# Designing a nanobody against a putative death-on-curing protein

The target is a putative death-on-curing protein from Bacillales.

Target sequence: MVYYLTAEEIIFLHYTIMEMYDDAEQAGIKFPDKFAWMLERPKTKLFGEEQFPSIIEKACCYYHSIATGHIFHNGNKRTALAVFVTFLDLNGYELTMTNKEAEDFTVYLAEDAKFRGNDCIQHLVRELKDYIRPIQKQKE

Starting nanobody, numbered sequentially along the chain: EVQLVESGGGVVQPGGSLRLSCVASRIGYIIRLAAWYRQTPGNQRDWLATIIGDVITRYADSVKGRFTVSRDNAKNTVYLQMNSLRPEDTALYYCRDTLYGYWGQGTLVTVSS

The predicted pose of the binder on its target:
């Protein structure tokens, strides 16, 4: 069963991130409609079919929406990475990038034209899948 | 560079309780998102519980109702209260900062008669 992040959890994470970087005065939702859409995007169904069935695809929905959507007044990239990593962890996956690699990738995601358009989540998944693995489970 | 340090492990009888603690080594570092994992020999880490701040918690079904994750903001310490311990809870217990992926070195819990 998939644990989806709630609005409260994402808002708390956003303000926590902003406080961590001493930017709390610049915190807050800028575009409430985009925030609401970001919450529902990973659950998207068309004709009864989930459009993002895997955990990795759903994580990339959050990551992309926040990094590129200008949802918050400030801290969108930092919040995007935090939400992405948190969603993966809660659903049994880990990002294997270093902190620096992940921060650089987040800038790349926010700026590169390949992440605009109809196939953006598929592009993002393709580039990230080798850096996302199940948190190690018992193996015999 | 941040190191997480777990403590509070030990030997306890079945039905007993232990409280594990997790702190960051770096002064001023605040653990915002923490998770507890455990590992038996064979290099498997099983997720147990997650806390976001000091109010939002989530638990694995195997420990729900027996384990409680909490945080003391004044001490910047994350806790795992483990009650009604069973022999299958014997493991190395890890704290993880899920925001940046830091792991601790683990604290051993042994549940045996």
């Amino acid at each position: 069963m998939v644990y989806y992040l709630t609005a409260e959890e994402i808002i708390f994470l956003h303000y926590t991130i902003m406080e961590m970087y001493d930017d709390a005065e610049q915190a807050g939702i800028k575009f409430p409609d985009k925030f609401a859409w970001m919450l529902e995007r990973p659950k998207t169904k068309l004709f009864g079919e989930e459009q993002f069935p895997s955990i990795i695809e759903k994580a990339c929905c959050y990551y992309h929406s926040i990094a590129t959507g200008h949802i918050f007044h400030n801290g969108n990239k930092r919040t995007a990475l935090a939400v992405f990593v948190t969603f993966l962890d809660l659903n049994g996956y880990e990002l294997t990038m270093t902190n620096k690699e992940a921060e650089d990738f987040t800038v790349y995601l926010a700026e590169d034209a390949k992440f605009r358009g109809n196939d953006c989540i598929q592009h993002l998944v393709r580039e990230l899948k080798d850096y996302i693995r199940p948190i190690q489970k018992q193996k015999e | 560079e941040v190191q997480l340090v777990e403590s509070g492990g030990g030997v306890v009888q079945p039905g007993g309780s232990l409280r594990l603690s997790c702190v960051a080594s770096r002064i001023g570092y605040i653990i915002r998102l923490a998770a507890w994992y455990r590992q038996t020999p064979g290099n498997q880490r099983d997720w147990l519980a997650t806390i976001i701040g000091d109010v939002i918690t989530r638990y694995a079904d195997s420990v729900k109702g027996r384990f409680t994750v909490s945080r003391d903001n004044a001490k910047n310490t994350v806790y795992l209260q483990m009650n009604s311990l069973r022999p299958e809870d014997t493991a190395l217990y890890y704290c993880r900062d899920t925001l940046y992926g830091y792991w601790g070195q683990g604290t051993l819990v042994t549940v045996s008669s």

All structures and outcomes here come from computation, and none has been checked by experiment.

## 1. R32P and L33V

Together, these CDR1 edits are predicted to be strongly beneficial. The starting nanobody has no reliably modelled binding position. In the variant, Pro32 rests against target Met20, while Val33 grazes target Leu13 and Thr86. A compact, uncharged proline plausibly suits methionine better than arginine does, though the credit belongs to the pair. This variant becomes the baseline.

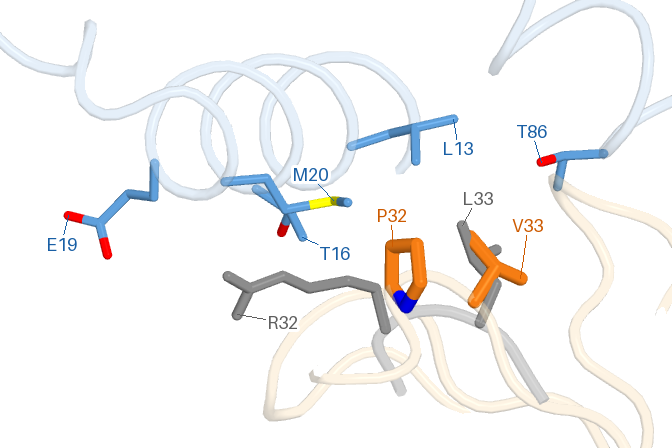
R32P and L33V near target Leu13, Thr16, Met20 and Thr86, with old side chains gray, new ones orange and target residues blue. Only one of the repeated predictions is pictured each time, with dashes for its possible hydrogen bonds; the discussion ignores those that don't recur across predictions.

## 2. T50S and T98G

This pair is predicted to be deleterious. In CDR2, Thr50 packs against target Leu90, which serine scarcely reaches. In CDR3, Thr98 packs against and hydrogen-bonds to target Asp89, whereas glycine only brushes Val85 and Asp89. Binder Tyr37 also loses its hydrogen bond to Asp89. Both edits remove side-chain bulk, probably loosening the fit despite new packing elsewhere. Neither is kept.

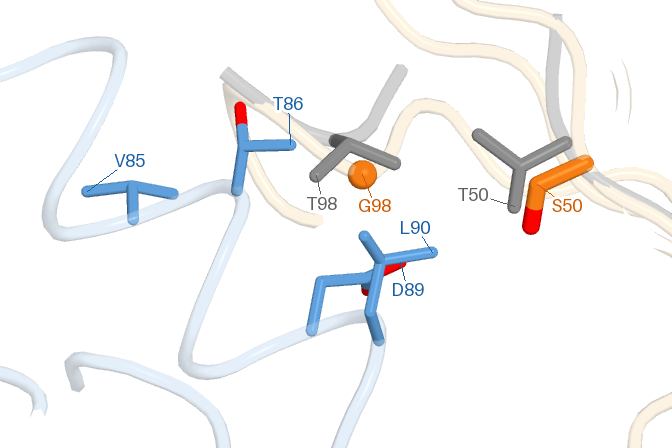
T50S and T98G beside target Val85, Thr86, Asp89 and Leu90.

## 3. R96K

R96K, in CDR3, is predicted to be neutral. Lysine forms the same salt bridges to target Asp89 and Glu94 as arginine, suggesting that either long, positive side chain can serve this acidic pair. The baseline retains Arg96.

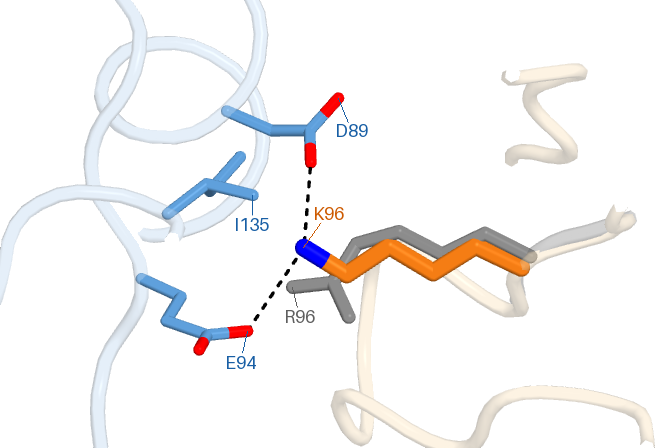
R96K with target Asp89, Glu94 and Ile135.

## 4. I56Q and R58F

A strongly deleterious effect is predicted for these CDR2 edits. Binder Ile56 lies against Glu8, Glu9 and Phe12 on a target helix, while glutamine keeps only Glu9. Binder Arg58 forms a salt bridge with Glu9 and a hydrogen bond to the backbone of target Tyr4. Phenylalanine can do neither, and instead packs on target Tyr3 and Leu90. Either loss could explain the result, and both edits are dropped.

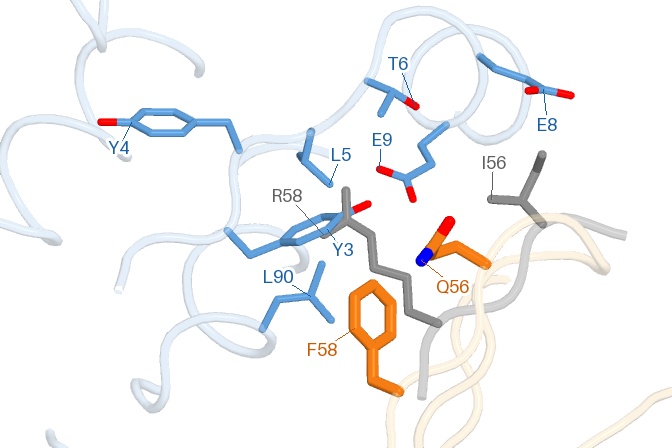
I56Q and R58F among target Tyr3, Tyr4, Glu8, Glu9 and Leu90.

## 5. G53S and I56V

These CDR2 edits are predicted to be beneficial. Gly53 grazes target Thr16, and serine grazes Phe12 as well. Val56, though smaller than isoleucine, still covers target Glu8, Glu9 and Phe12.

Elsewhere, binder Tyr37 gains a hydrogen bond to the backbone of target Asp89, binder Trp47 meets target Tyr3, and binder Ile52 meets Phe12, although binder Tyr102 loses its bond to target Asn99. The gain may come from better overall seating. Both edits enter the baseline.

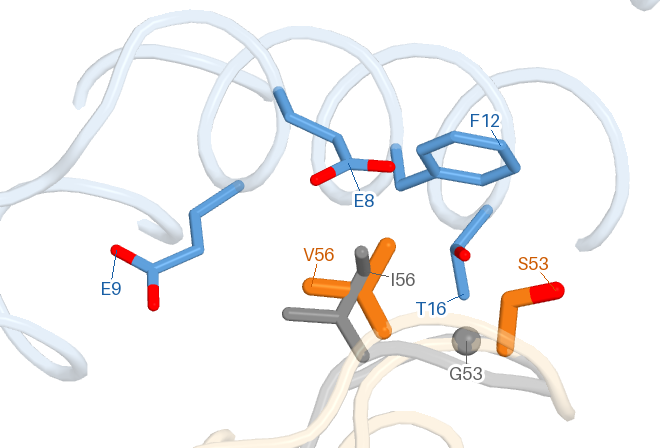
G53S and I56V beside target Glu8, Glu9, Phe12 and Thr16.

## 6. T50A

On its own, T50A is predicted to be strongly deleterious. In this baseline Thr50 only skims target Leu90, as does alanine, so direct contact explains little. However, framework Trp47 comes away from target Tyr3 and Leu90, and framework Tyr37 loses its bond to the Asp89 backbone. Threonine may help position these binder residues, so the baseline keeps it.

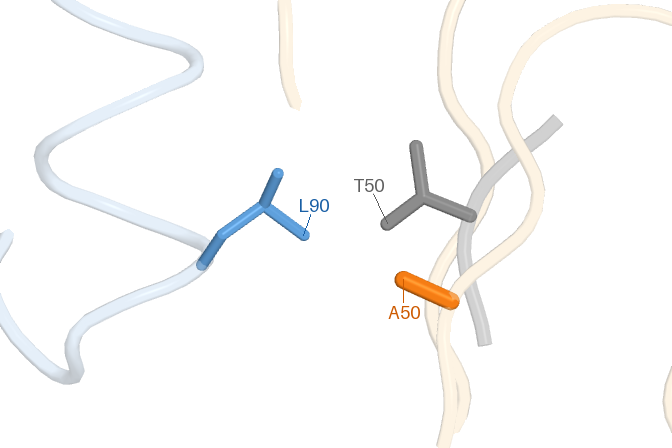
T50A next to target Leu90.

## 7. R58Y and Y102N

The combination is predicted to be strongly deleterious. Binder Tyr58 packs against target Tyr3, Glu9 and Leu90 and hydrogen-bonds to Glu9, but lacks arginine's salt bridge and its bond to the Tyr4 backbone. In CDR3, Tyr102 has only a glancing contact with target Asn99, and asparagine has no lasting one. As with phenylalanine, aromatic packing at 58 may be a poor exchange for charge, though the second edit could contribute. Both are discarded.

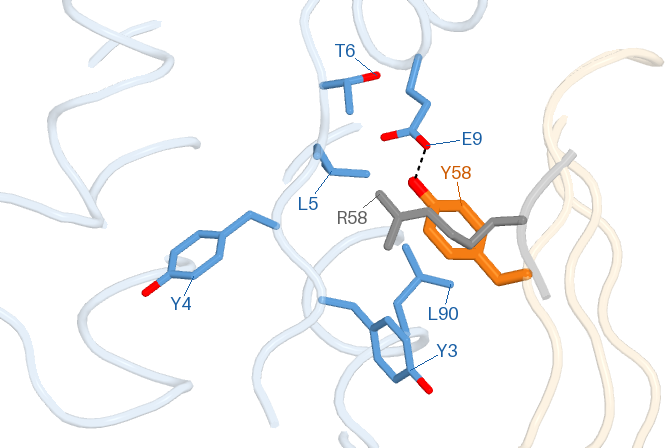
R58Y near target Tyr3, Tyr4, Glu9 and Leu90.

## 8. I52V

For I52V, in CDR2, the prediction is strongly deleterious. Isoleucine spans target Glu9, Phe12 and Leu13, while valine reaches only Glu9. The nanobody shifts, separating binder Pro32 from target Met20 and breaking binder Tyr37's hydrogen bonds to target Asp89. Isoleucine's extra carbon appears to anchor the loop on this hydrophobic patch, and Ile52 stays.

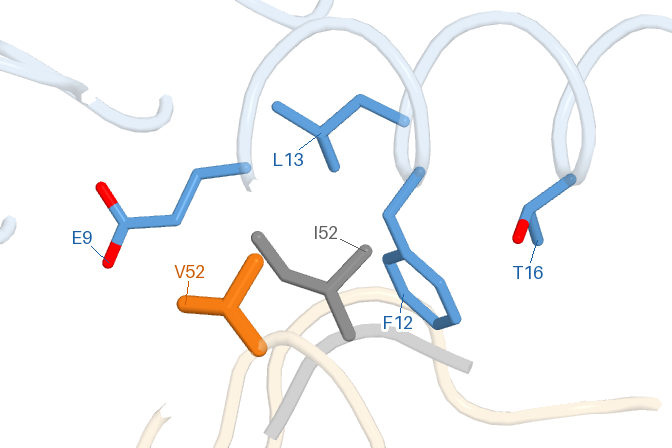
I52V against target Glu9, Phe12, Leu13 and Thr16.

## 9. T98V

T98V is predicted to be beneficial. Both residues pack against target Thr86 and Asp89, and binder Arg45 loses a hydrogen bond to target Gln138, so the contacts show no obvious gain. Valine has threonine's shape with a methyl replacing the hydroxyl. In this baseline that hydroxyl has no hydrogen bond to the target, so replacing it may avoid the cost of burying a polar group. Val98 joins the baseline.

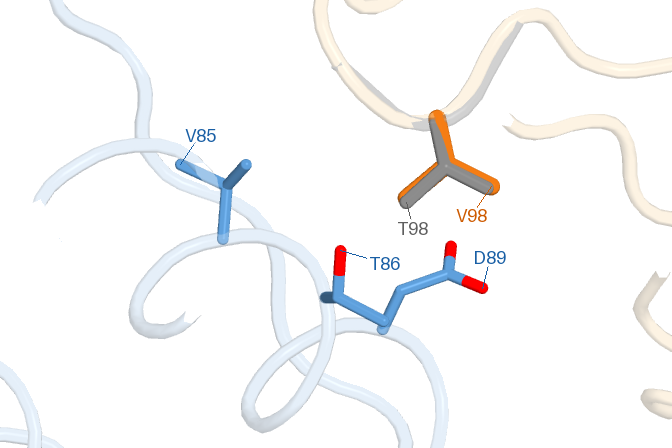
T98V beside target Val85, Thr86 and Asp89.

## 10. V33I and L99R

These edits, in CDR1 and CDR3, are predicted to be strongly deleterious. The nanobody adopts a different pose. Ile33 packs on target Leu13, which valine only grazes. Leu99 sits against target Ala82, whereas Arg99 reaches a different area, pairing with target Glu9 and hydrogen-bonding to Tyr3. Arginine may be ill suited to the nonpolar spot by Ala82, and a new salt bridge does not ensure a better design. The baseline is unchanged.

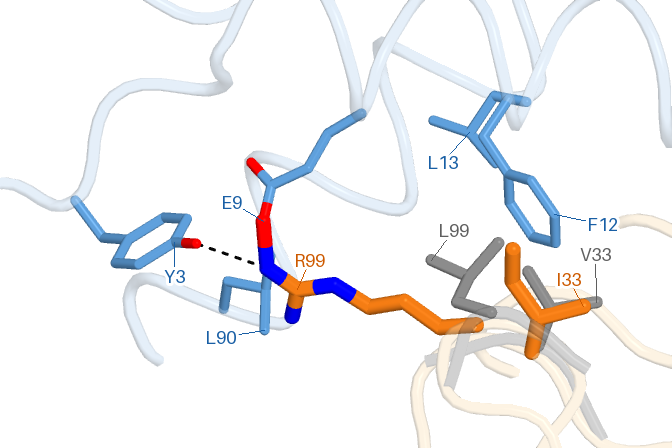
V33I and L99R near target Tyr3, Glu9, Phe12 and Leu13, with the old binder laid onto the new pose.

## 11. V98E and L99A

The prediction for this CDR3 pair is strongly deleterious. The baseline's Val98 packs on target Thr86 and Asp89 and its Leu99 on Ala82, but the variant cannot be placed with confidence. Glutamate may be repelled by Asp89, and alanine may leave a gap at Ala82. Neither edit is retained.

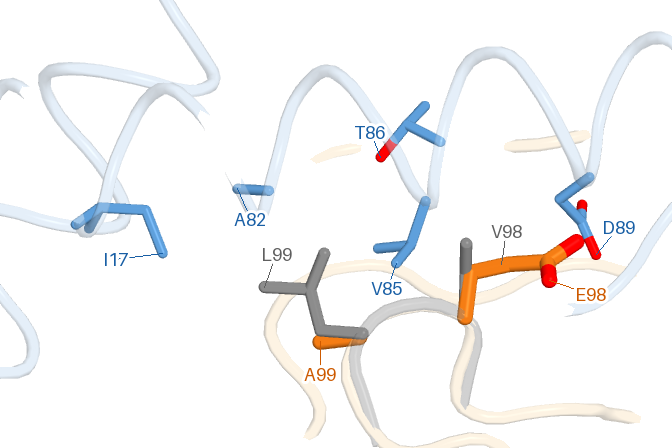
V98E and L99A near target Ala82, Thr86 and Asp89, with the variant laid onto the baseline's pose.

## 12. R96V

R96V alone is predicted to be strongly deleterious, leaving no dependable pose. Short, uncharged valine cannot reproduce arginine's salt bridges to target Asp89 and Glu94. Since lysine is tolerated, a positive charge with enough reach is probably what matters here. Arg96 remains.

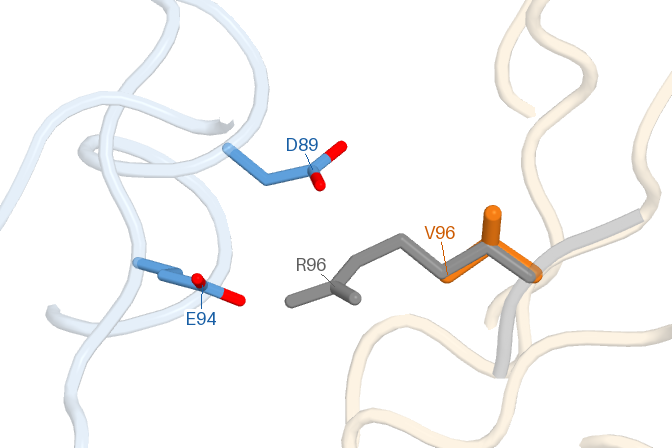
R96V facing target Asp89 and Glu94, with the variant laid onto the baseline's pose.

## 13. D54T and V56I

Made together, these CDR2 edits are predicted to be strongly deleterious. Neither aspartate nor threonine at 54 contacts the target consistently, and Ile56 covers target Glu8, Glu9 and Phe12 just as valine does. The contacts do not explain the decline. A change in loop shape is possible, and both edits are set aside.

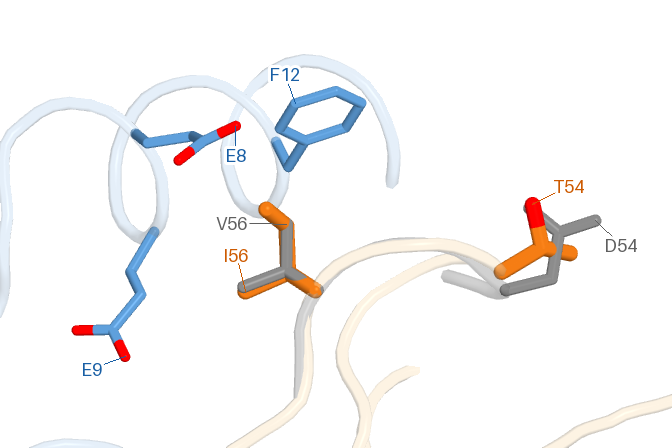
D54T and V56I near target Glu8, Glu9 and Phe12.

## 14. R58K

R58K is predicted to be deleterious. Lysine preserves the salt bridge to target Glu9 and the bond to the Tyr4 backbone, and adds packing on Tyr3, Glu9 and Leu90. No lost contact accounts for the result. Arginine's broad guanidinium group may bridge these partners with better geometry, so charge alone seems insufficient. The baseline keeps Arg58.

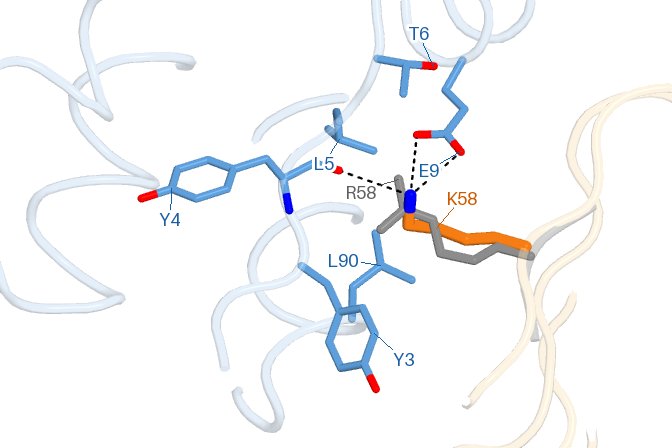
R58K among target Tyr3, Tyr4, Glu9 and Leu90.

## 15. V98P and L99F

A deleterious effect is predicted for these CDR3 edits. Pro98 keeps valine's contact with target Asp89 but loses Thr86. Phe99 extends beyond leucine's partner, target Ala82, to Ile17 and Leu81, and its backbone hydrogen-bonds to target Asn99. Proline's lost packing or its backbone constraint may outweigh these additions, but phenylalanine is not tested alone. Neither is carried forward.

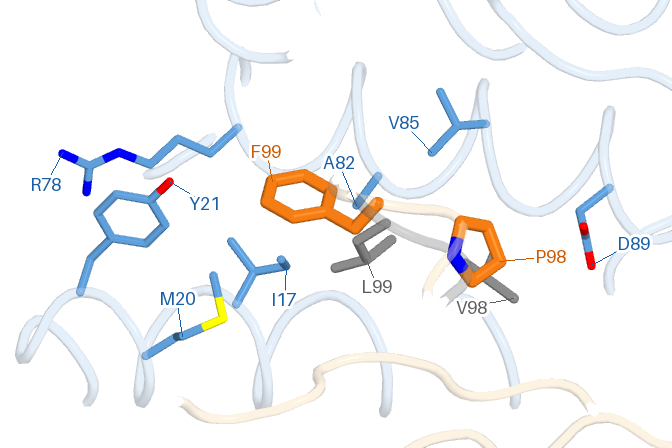
V98P and L99F near target Ile17, Ala82, Val85 and Asp89.

## 16. S53H and V98K

This variant is predicted to be strongly deleterious. In the baseline, Ser53 lightly touches target Phe12 and Thr16, and Val98 fits against target Thr86 and Asp89. With histidine and lysine, no trustworthy pose emerges. Either larger residue could crowd its site, and the nearby negative charge of Asp89 is not enough to make the pair work. Both edits are dropped.

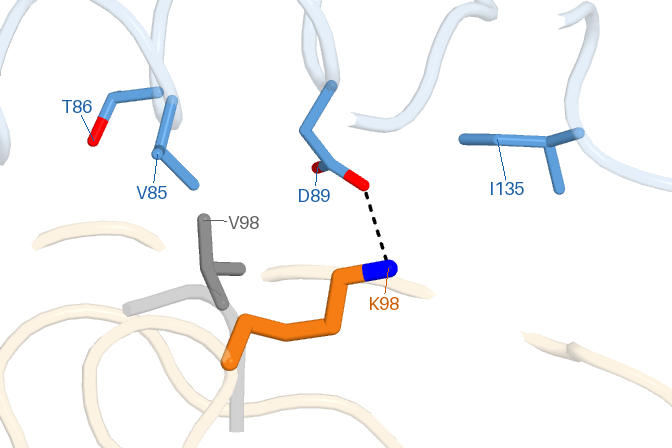
V98K near target Val85, Thr86, Asp89 and Ile135.

## What the predictions favor

The best design is variant 9, carrying R32P, L33V, G53S, I56V and T98V. Its interface is confidently modelled and is predicted to be far better than the start.

Final sequence: EVQLVESGGGVVQPGGSLRLSCVASRIGYIIPVAAWYRQTPGNQRDWLATIISDVVTRYADSVKGRFTVSRDNAKNTVYLQMNSLRPEDTALYYCRDVLYGYWGQGTLVTVSS

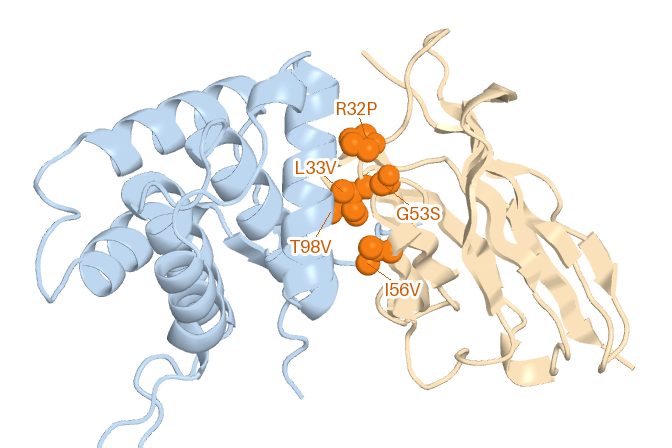
The final complex, with the target pale blue, the binder pale orange and side chains that differ from the start as orange spheres.

The predictions favor positive charge at two acidic sites. Target Asp89 and Glu94 accept arginine or lysine at binder position 96, while target Glu9 and the Tyr4 backbone prefer arginine at 58.

Elsewhere, they favor well-fitted nonpolar side chains. Binder Ile52, Val55 and Val56 gather around target Phe12, Pro32 and Tyr100 meet target Met20, Val98 lies against target Thr86 and Asp89, and Leu99 covers target Ala82. The framework contributes too: Tyr37 hydrogen-bonds to target Asp89, and Trp47 packs on target Tyr3 and Leu90, perhaps supported by binder Thr50.

The clearest things to avoid are shrinking binder Thr50 or Ile52, removing the charge at 96, and replacing Arg58. Charged residues at 98 or 99 also look unfavorable, though that evidence comes only from paired edits.